The target is DNA-directed RNA polymerases I, II, and III subunit RPABC3, from asterids.

Target sequence: MAEFHFDEITKVIGIDDKRYEKVSRIEAQSEDEDVYLELDVHRQLYSMLQGEKYRMVISHTLNSDGSAVTGYISEGKQKSLADKFEYVMHGLLYKMSEDKEKQNDGSNTVKVVVYISFGGLQLMLKGDPLKMYKFRLDQRLFLLLRKI

Starting nanobody, numbered sequentially along the chain: EVQLVESGGRLVRTGGSLRLSCAASGYTSRSYIMGWFRQAPGKEREVVAAILWSVGNTWYADSVKGRFTISRDNAKNTVYLQMNSLKPEDTAVYYCARADFVTPDLPFSPEYNYWGQGTQVTVSS

The two are predicted to dock like this:
């Protein structure tokens, strides 16, 4: 069975189109609000609008059966994970950290923060440790998006 | 294995129109980028137009905006380049290409994994 590093439905809560000419910076949040992210997308090829929901998957492989093959699909049974999505980037997880967040009652929660670079387009993903436990520094990962 | 085959290149007069086709063998995908490139004699290969297959959004080089249109036909697994108002400067070998992933680099040359063999377009004055 395929085993993803991340698989969430996220809602776009902000868009910054002014910082770069060809890139939109997307701010999004999971439905249960335990995941927050900022993502750069190629503005002209993939248009994301505030309020829209997207399934975001992060995986070490494009094979839907979990095998470790990158970039190419053999003929025959065509079972690329990418066939189920609209927009795919491939990048490197280059930084991990923890973030302590104060609650209204004065307690702290700990979130895991990962940074992935897709040739210069960035993802910052901050989430509950239970959703983030598969991420490791220096992993090469695919990011896959589909509008819901 | 993906293979790309271009067709439709020929001699046309200045101001004329021509449609190029690029047939992909293998299978249909929703997330790949298809592009048209051209290379004139003595010049480097340059990107002309691109389309994200899944949603159909397009990109064009400034030199061809308003004259060229990239489009796709999912049923035929084919991408097209409609070229209107052709100029002698459009004379080149035209290549179809496919990239598996979106990157920030423009033009997209290093990111394309599959290339056709090319089709010659010649625009006479």
């Amino acid at each position: 069975m395929a085993e993803f590093h991340f698989d969430e439905i996220t809602k776009v809560i902000g868009i910054d189109d002014k910082r770069y000419e060809k890139v939109s910076r997307i701010e999004a949040q999971s439905e249960d609000e335990d995941v927050y992210l900022e993502l750069d997308v190629h503005r002209q090829l993939y248009s994301m609008l505030q309020g829209e929901k997207y399934r975001m998957v992060i995986s070490h492989t494009l094979n839907s059966d979990g095998s470790a093959v990158t970039g190419y699909i053999s003929e025959g049974k065509q079972k690329s994970l990418a066939d189920k999505f609209e927009y795919v980037m491939h990048g490197l997880l280059y930084k991990m950290s923890e973030d302590k967040e104060k609650q209204n009652d004065g307690s702290n929660t700990v979130k895991v923060v990962v940074y992935i670079s897709f040739g210069g387009l960035q993802l910052m993903l901050k989430g509950d440790p239970l959703k983030m436990y598969k991420f490791r520094l220096d992993q090469r990962l695919f990011l896959l998006l589909r509008k819901i | 294995e993906v293979q790309l085959v271009e067709s439709g290149g020929r001699l046309v007069r200045t101001g004329g129109s021509l449609r190029l086709s690029c047939a992909a063998s293998g299978y249909t995908s929703r997330s790949y980028i298809m592009g048209w490139f051209r290379q004139a004699p003595g010049k480097e290969r340059e990107v002309v137009a691109a389309i994200l297959w899944s949603v159909g959004n397009t990109w064009y080089a400034d030199s061809v905006k308003g004259r060229f249109t990239i489009s796709r036909d999912n049923a035929k697994n084919t991408v097209y380049l409609q070229m209107n108002s052709l100029k002698p400067e459009d004379t080149a070998v035209y290549y179809c290409a496919r990239a598996d992933f979106v990157t920030p680099d423009l033009p997209f040359s290093p990111e394309y994994n599959y290339w056709g063999q090319g089709t010659q377009v010649t625009v006479s004055s």

Every structure and outcome here was predicted by computer, and none was measured.

## Step 1

Judged against the starting design, the Y27F, V102Y and N113Q variant's predicted hold on the target was far looser. Binder V102 had rested against target H42 and Y87 and hydrogen-bonded to V88, backbone to backbone. Tyrosine may have been too bulky there, but the variant could not be placed reliably, and no swap was isolated.

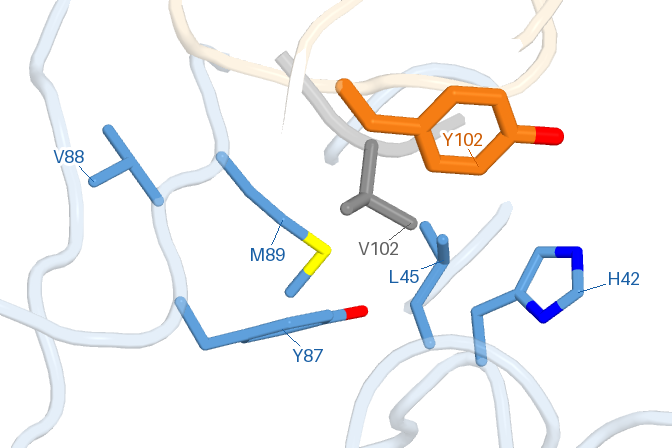
V102Y near target H42, Y87 and V88, with the old side chain gray, the new one orange and target residues blue. The close-ups each come from a single predicted structure, whose polar contacts are dashed; the description keeps to bonds found in a majority of the models.

## Step 2

With Y27T, R30D and P104Y adopted, the target was expected to be held far more weakly. No dependable binding geometry emerged. Binder Y27 had met target I73, R30 had grazed D83, and P104 had lain along G119, G120 and L121. Repulsion near acidic D83 or crowding by the new tyrosine could have contributed.

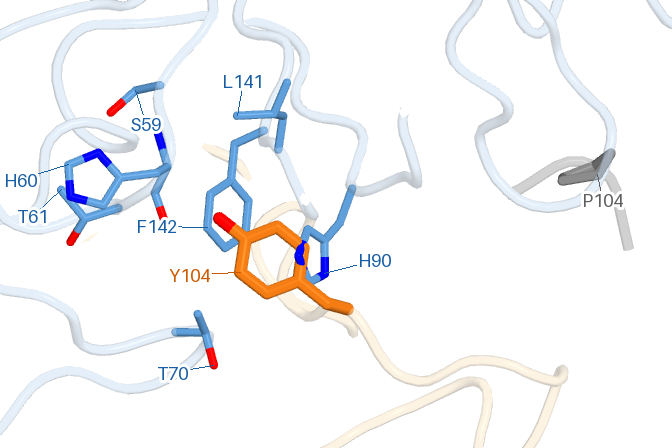
P104Y, with the variant overlaid on the earlier pose, near target H60, H90 and F142.

## Step 3

The D100L swap compromised predicted affinity. In CDR3, the binder's third binding loop, D100 had only brushed target V88, whereas leucine settled against E75. A greasy side chain beside a charged one was probably a poor trade, despite the added contact.

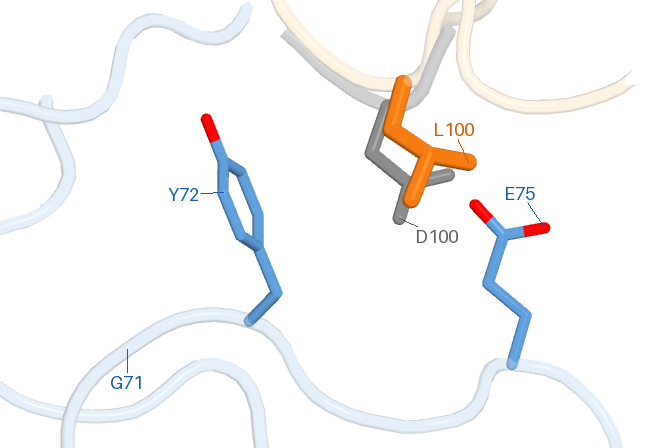
D100L with target G71, Y72 and E75.

## Step 4

Together, S31A, P104L and N113Q appeared to leave modelled affinity far higher, and this variant became the incumbent. Binder L104 kept proline's contacts with target G120 and L121 and added a backbone hydrogen bond with G119, which binder T103 now also touched. Unlike proline, leucine has a backbone NH to donate, a plausible advantage beside this glycine-containing loop.

In CDR1, S31A exchanged a hydrogen bond to the target's A82 backbone for contact with E86. Binder position 113 had no lasting contact before or after. The gain belonged to the swaps as a group.

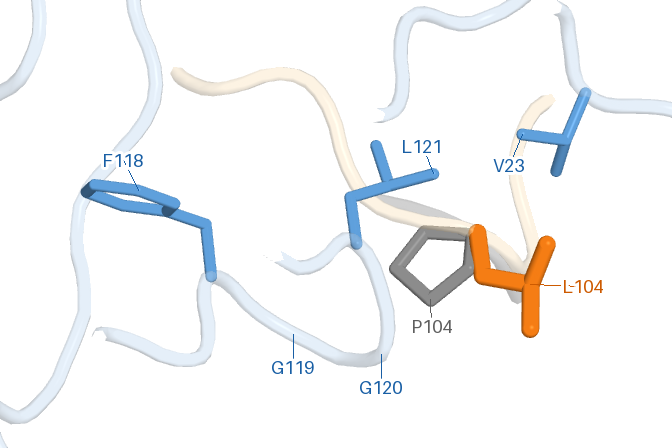
P104L with target G119, G120 and L121.

## Step 5

Compared with the new incumbent, the R30V, V102Y and L104N variant had a far looser computed grip. Its position on the target was uncertain. The swaps removed the valine beside target Y87 and the leucine beside L121, so crowding and lost nonpolar contact were both possible causes.

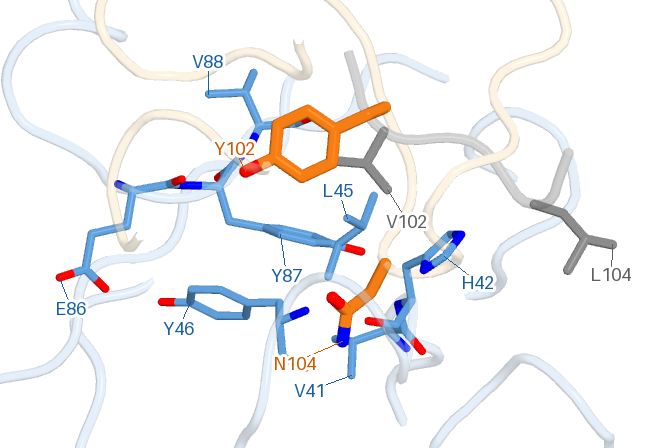
V102Y and L104N, with the variant overlaid on the earlier pose, near target H42, Y87 and V88.

## Step 6

Adopting Y27I, T58Y and F101Q was predicted to weaken binding greatly. No trustworthy complex resulted. Binder Y27 and T58 had been marginal contacts, but F101 had nestled among target L62, V88, H90 and F142. Putting polar glutamine into that largely hydrophobic patch was the likeliest cause, though it was not tested alone.

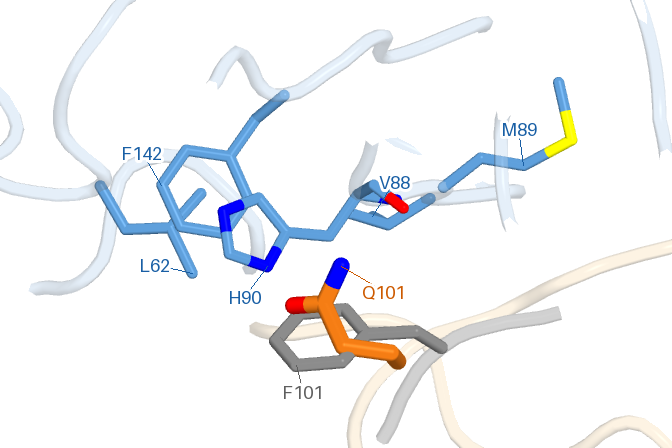
F101Q, with the variant overlaid on the earlier pose, near target L62, V88, H90 and F142.

## Step 7

The V55T, V102Y and L104P swaps severely compromised modelled affinity. The binder found no clear placement. Threonine added polarity where V55 had met target Y46 and E86, and proline removed the backbone NH near G119. Tyrosine at binder position 102 again accompanied a large loss, though never by itself.

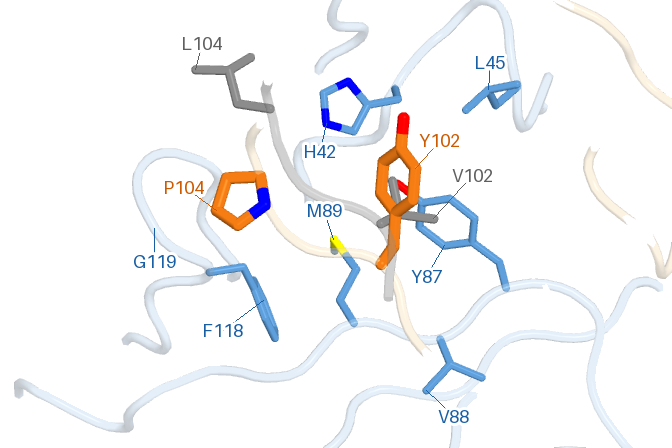
V102Y and L104P with target H42, Y87, V88 and G119.

## Step 8

P107D seemed to leave predicted affinity higher, and it joined the incumbent. Binder P107 had skimmed target H42, while aspartate made no persistent contact. Nearby, binder L104 gained contact with target K22, and binder L106 leaned against H42 while losing a backbone hydrogen bond to it. The benefit may have been indirect, with CDR3 settling differently once the rigid proline was gone.

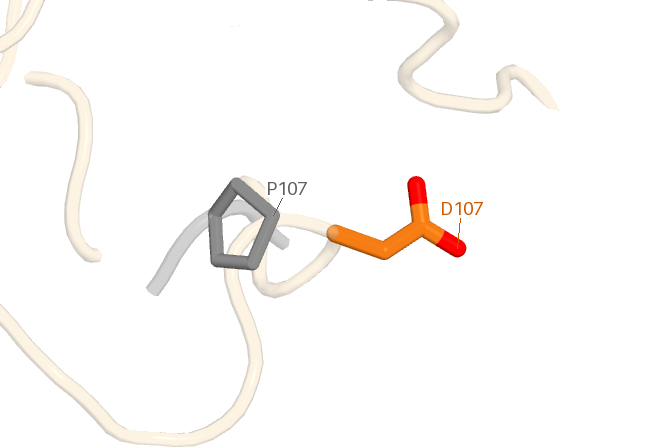
P107D, with the old binder overlaid on the new pose and no target residue close enough to draw.

## Step 9

Judged against the updated incumbent, the G26T, Y27T and L52Q variant's predicted hold was far looser. Its orientation was unresolved. Binder G26 and Y27 had no stable contacts in the incumbent, whereas L52 in CDR2 sat against target L45. Losing that hydrophobic pairing may have mattered, as might replacing a flexible glycine.

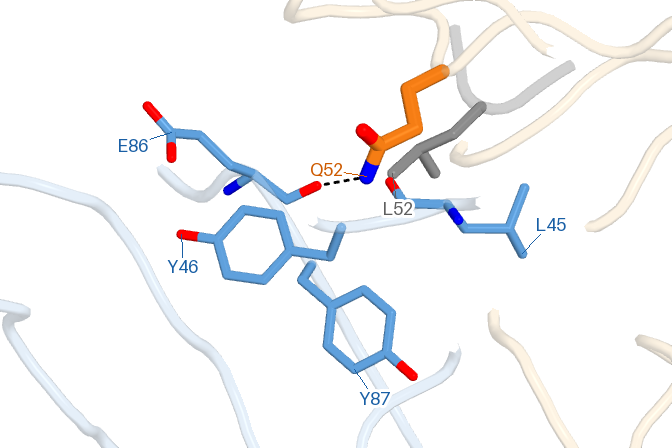
L52Q with target L45, Y46, E86 and Y87.

## Step 10

With W59G, the target was expected to be held far more weakly. The broad tryptophan ring in CDR2 had covered target H42 and Q44, but glycine only grazed Q44 and L45. Binder L106 also lost its contact with L45, suggesting that the ring both supplied surface and supported CDR3.

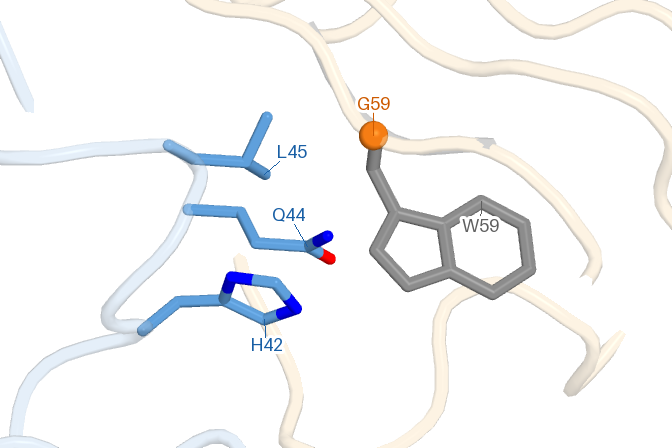
W59G with target H42, Q44 and L45.

## Step 11

The Y27A, S29V and D100K swaps sharply reduced computed affinity. Binder S29 had rested on target D83, a contact valine did not maintain. Binder D100 had lain against Y72, while lysine made only glancing contact with I73, S74 and V88. Either loss could have contributed, and A27 merely brushed target G76.

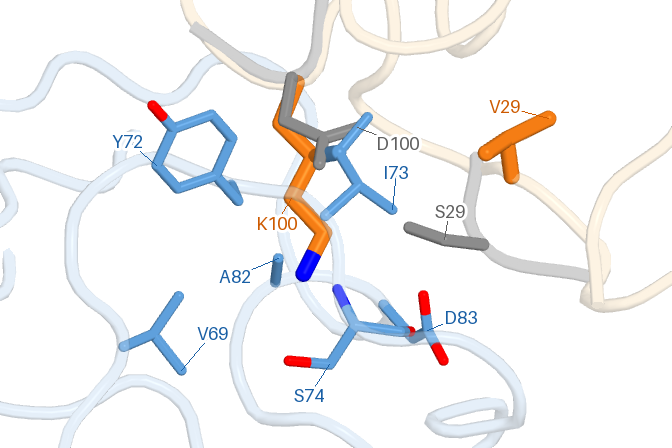
D100K and S29V with target Y72, I73, S74 and D83.

## Step 12

L104G appeared to leave modelled affinity lower. Glycine preserved the backbone hydrogen bond with target G119 but gave up leucine's contacts with K22, G120 and L121. Binder V102 also lost contact with H42. This lone swap suggested that the leucine side chain contributed something beyond the backbone bond.

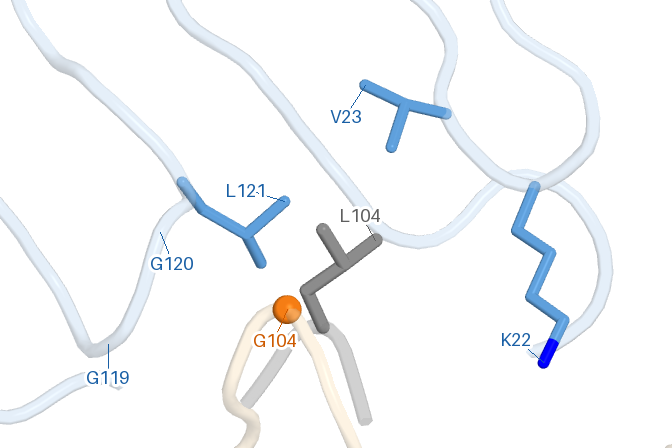
L104G with target K22, G119, G120 and L121.

## Step 13

Relative to the incumbent, the R30I, F101M and L104N variant's predicted grip was far looser. The complex could not be modelled with confidence. Methionine lacked the flat ring that had met target Y72, H90 and F142, and polar asparagine probably suited L121 poorly, but the effects could not be separated.

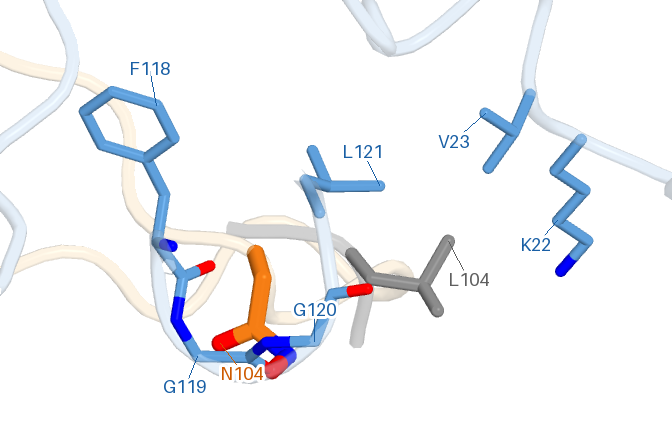
L104N with target K22, G119, G120 and L121.

## Step 14

Taking on A31N, N57D and L104P was predicted to make binding far weaker. The nanobody adopted a different pose, with N31 just reaching target L45. Binder N57 had hydrogen-bonded to the L45 backbone, but neither D57 nor P104 kept a stable contact. Aspartate lacks asparagine's side-chain donor and proline lacks leucine's backbone donor, so anchors in both CDR2 and CDR3 may have failed.

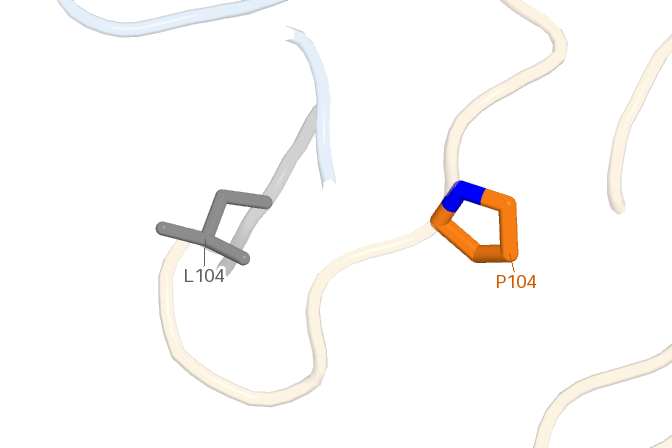
L104P, with the old binder overlaid on the new pose and no target residue near enough to show.

## Step 15

The A31T, N57D and L104P swaps also badly compromised predicted affinity. The pose shifted, and although P104 met target G119 and L121, the backbone bond was gone. Binder T31 moved against L45, D57 lost asparagine's hydrogen bond, and S54 and V55 parted from E86. Binder D100 ended up near target D83, where like charges probably repelled.

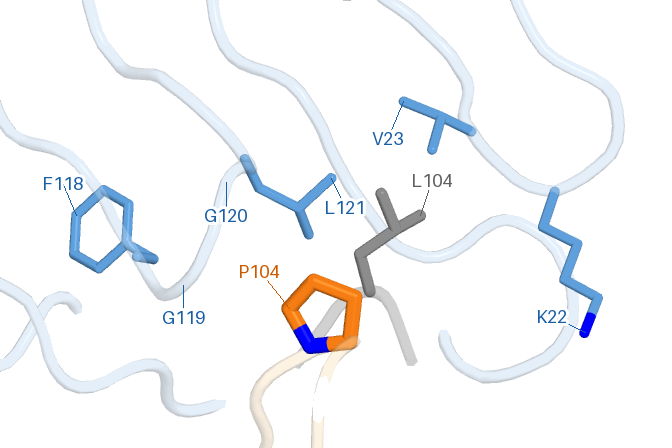
L104P with target K22, G119 and L121.

## Step 16

L52V seemed to leave computed affinity far lower. No reliable pose remained, although the swap was conservative. Valine is shorter than leucine and branches closer to the backbone, so the contact with target L45 apparently needed reach and shape as well as hydrophobicity.

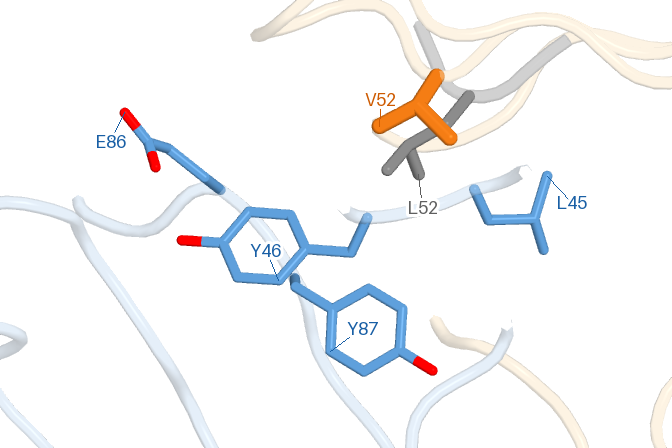
L52V with target L45, Y46, E86 and Y87.

## Step 17

Judged against the incumbent, the Y27L, S29P and V55L variant's modelled hold was looser. Binder position 27 stayed disengaged, L55 kept valine's contacts with target Y46 and E86, and A31 gained contact with Y87. P29 touched target D83 more lightly than serine had, but the contacts did not clearly explain the decline.

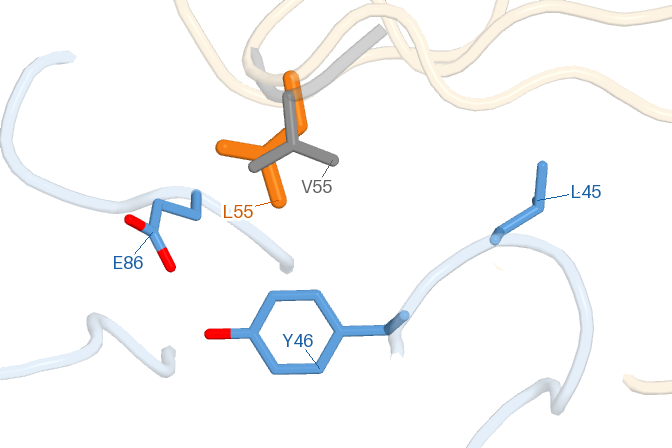
V55L with target L45, Y46 and E86.

## What the predictions favor

The best design was the incumbent from step 8, carrying S31A, P104L, P107D and N113Q. It had a confidently modelled interface and was predicted to bind far better than the starting nanobody.

Final sequence: EVQLVESGGRLVRTGGSLRLSCAASGYTSRAYIMGWFRQAPGKEREVVAAILWSVGNTWYADSVKGRFTISRDNAKNTVYLQMNSLKPEDTAVYYCARADFVTLDLDFSPEYQYWGQGTQVTVSS

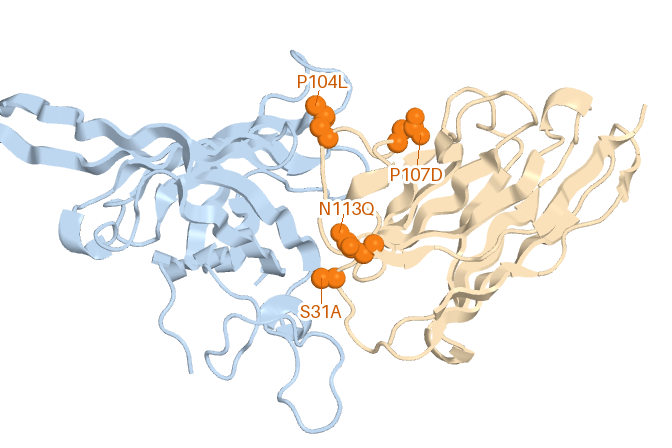
The whole final complex, with the target pale blue, the binder pale orange and side chains that differ from the start as orange spheres.

In CDR3, the predictions favor hydrophobic side chains combined with backbone hydrogen bonds. Aromatic F101 fills the patch around target V88 and F142, compact V102 pairs with the V88 backbone, and L104 bonds to G119 while covering L121. Aspartate is preferred to leucine at binder position 100 and to proline at 107.

In CDR2, they favor leucine at 52 against target L45 and a large aromatic at 59 against H42 and Q44, with S54 and N57 bonding to the target backbone. Small residues at 29 and 31 in CDR1 fit beside target D83 and E86.

Single swaps argue most directly against shrinking binder L52, W59 or L104. Combined swaps suggest, less certainly, avoiding tyrosine at 102, nonaromatic residues at 101, aspartate at 57, and proline or asparagine at 104.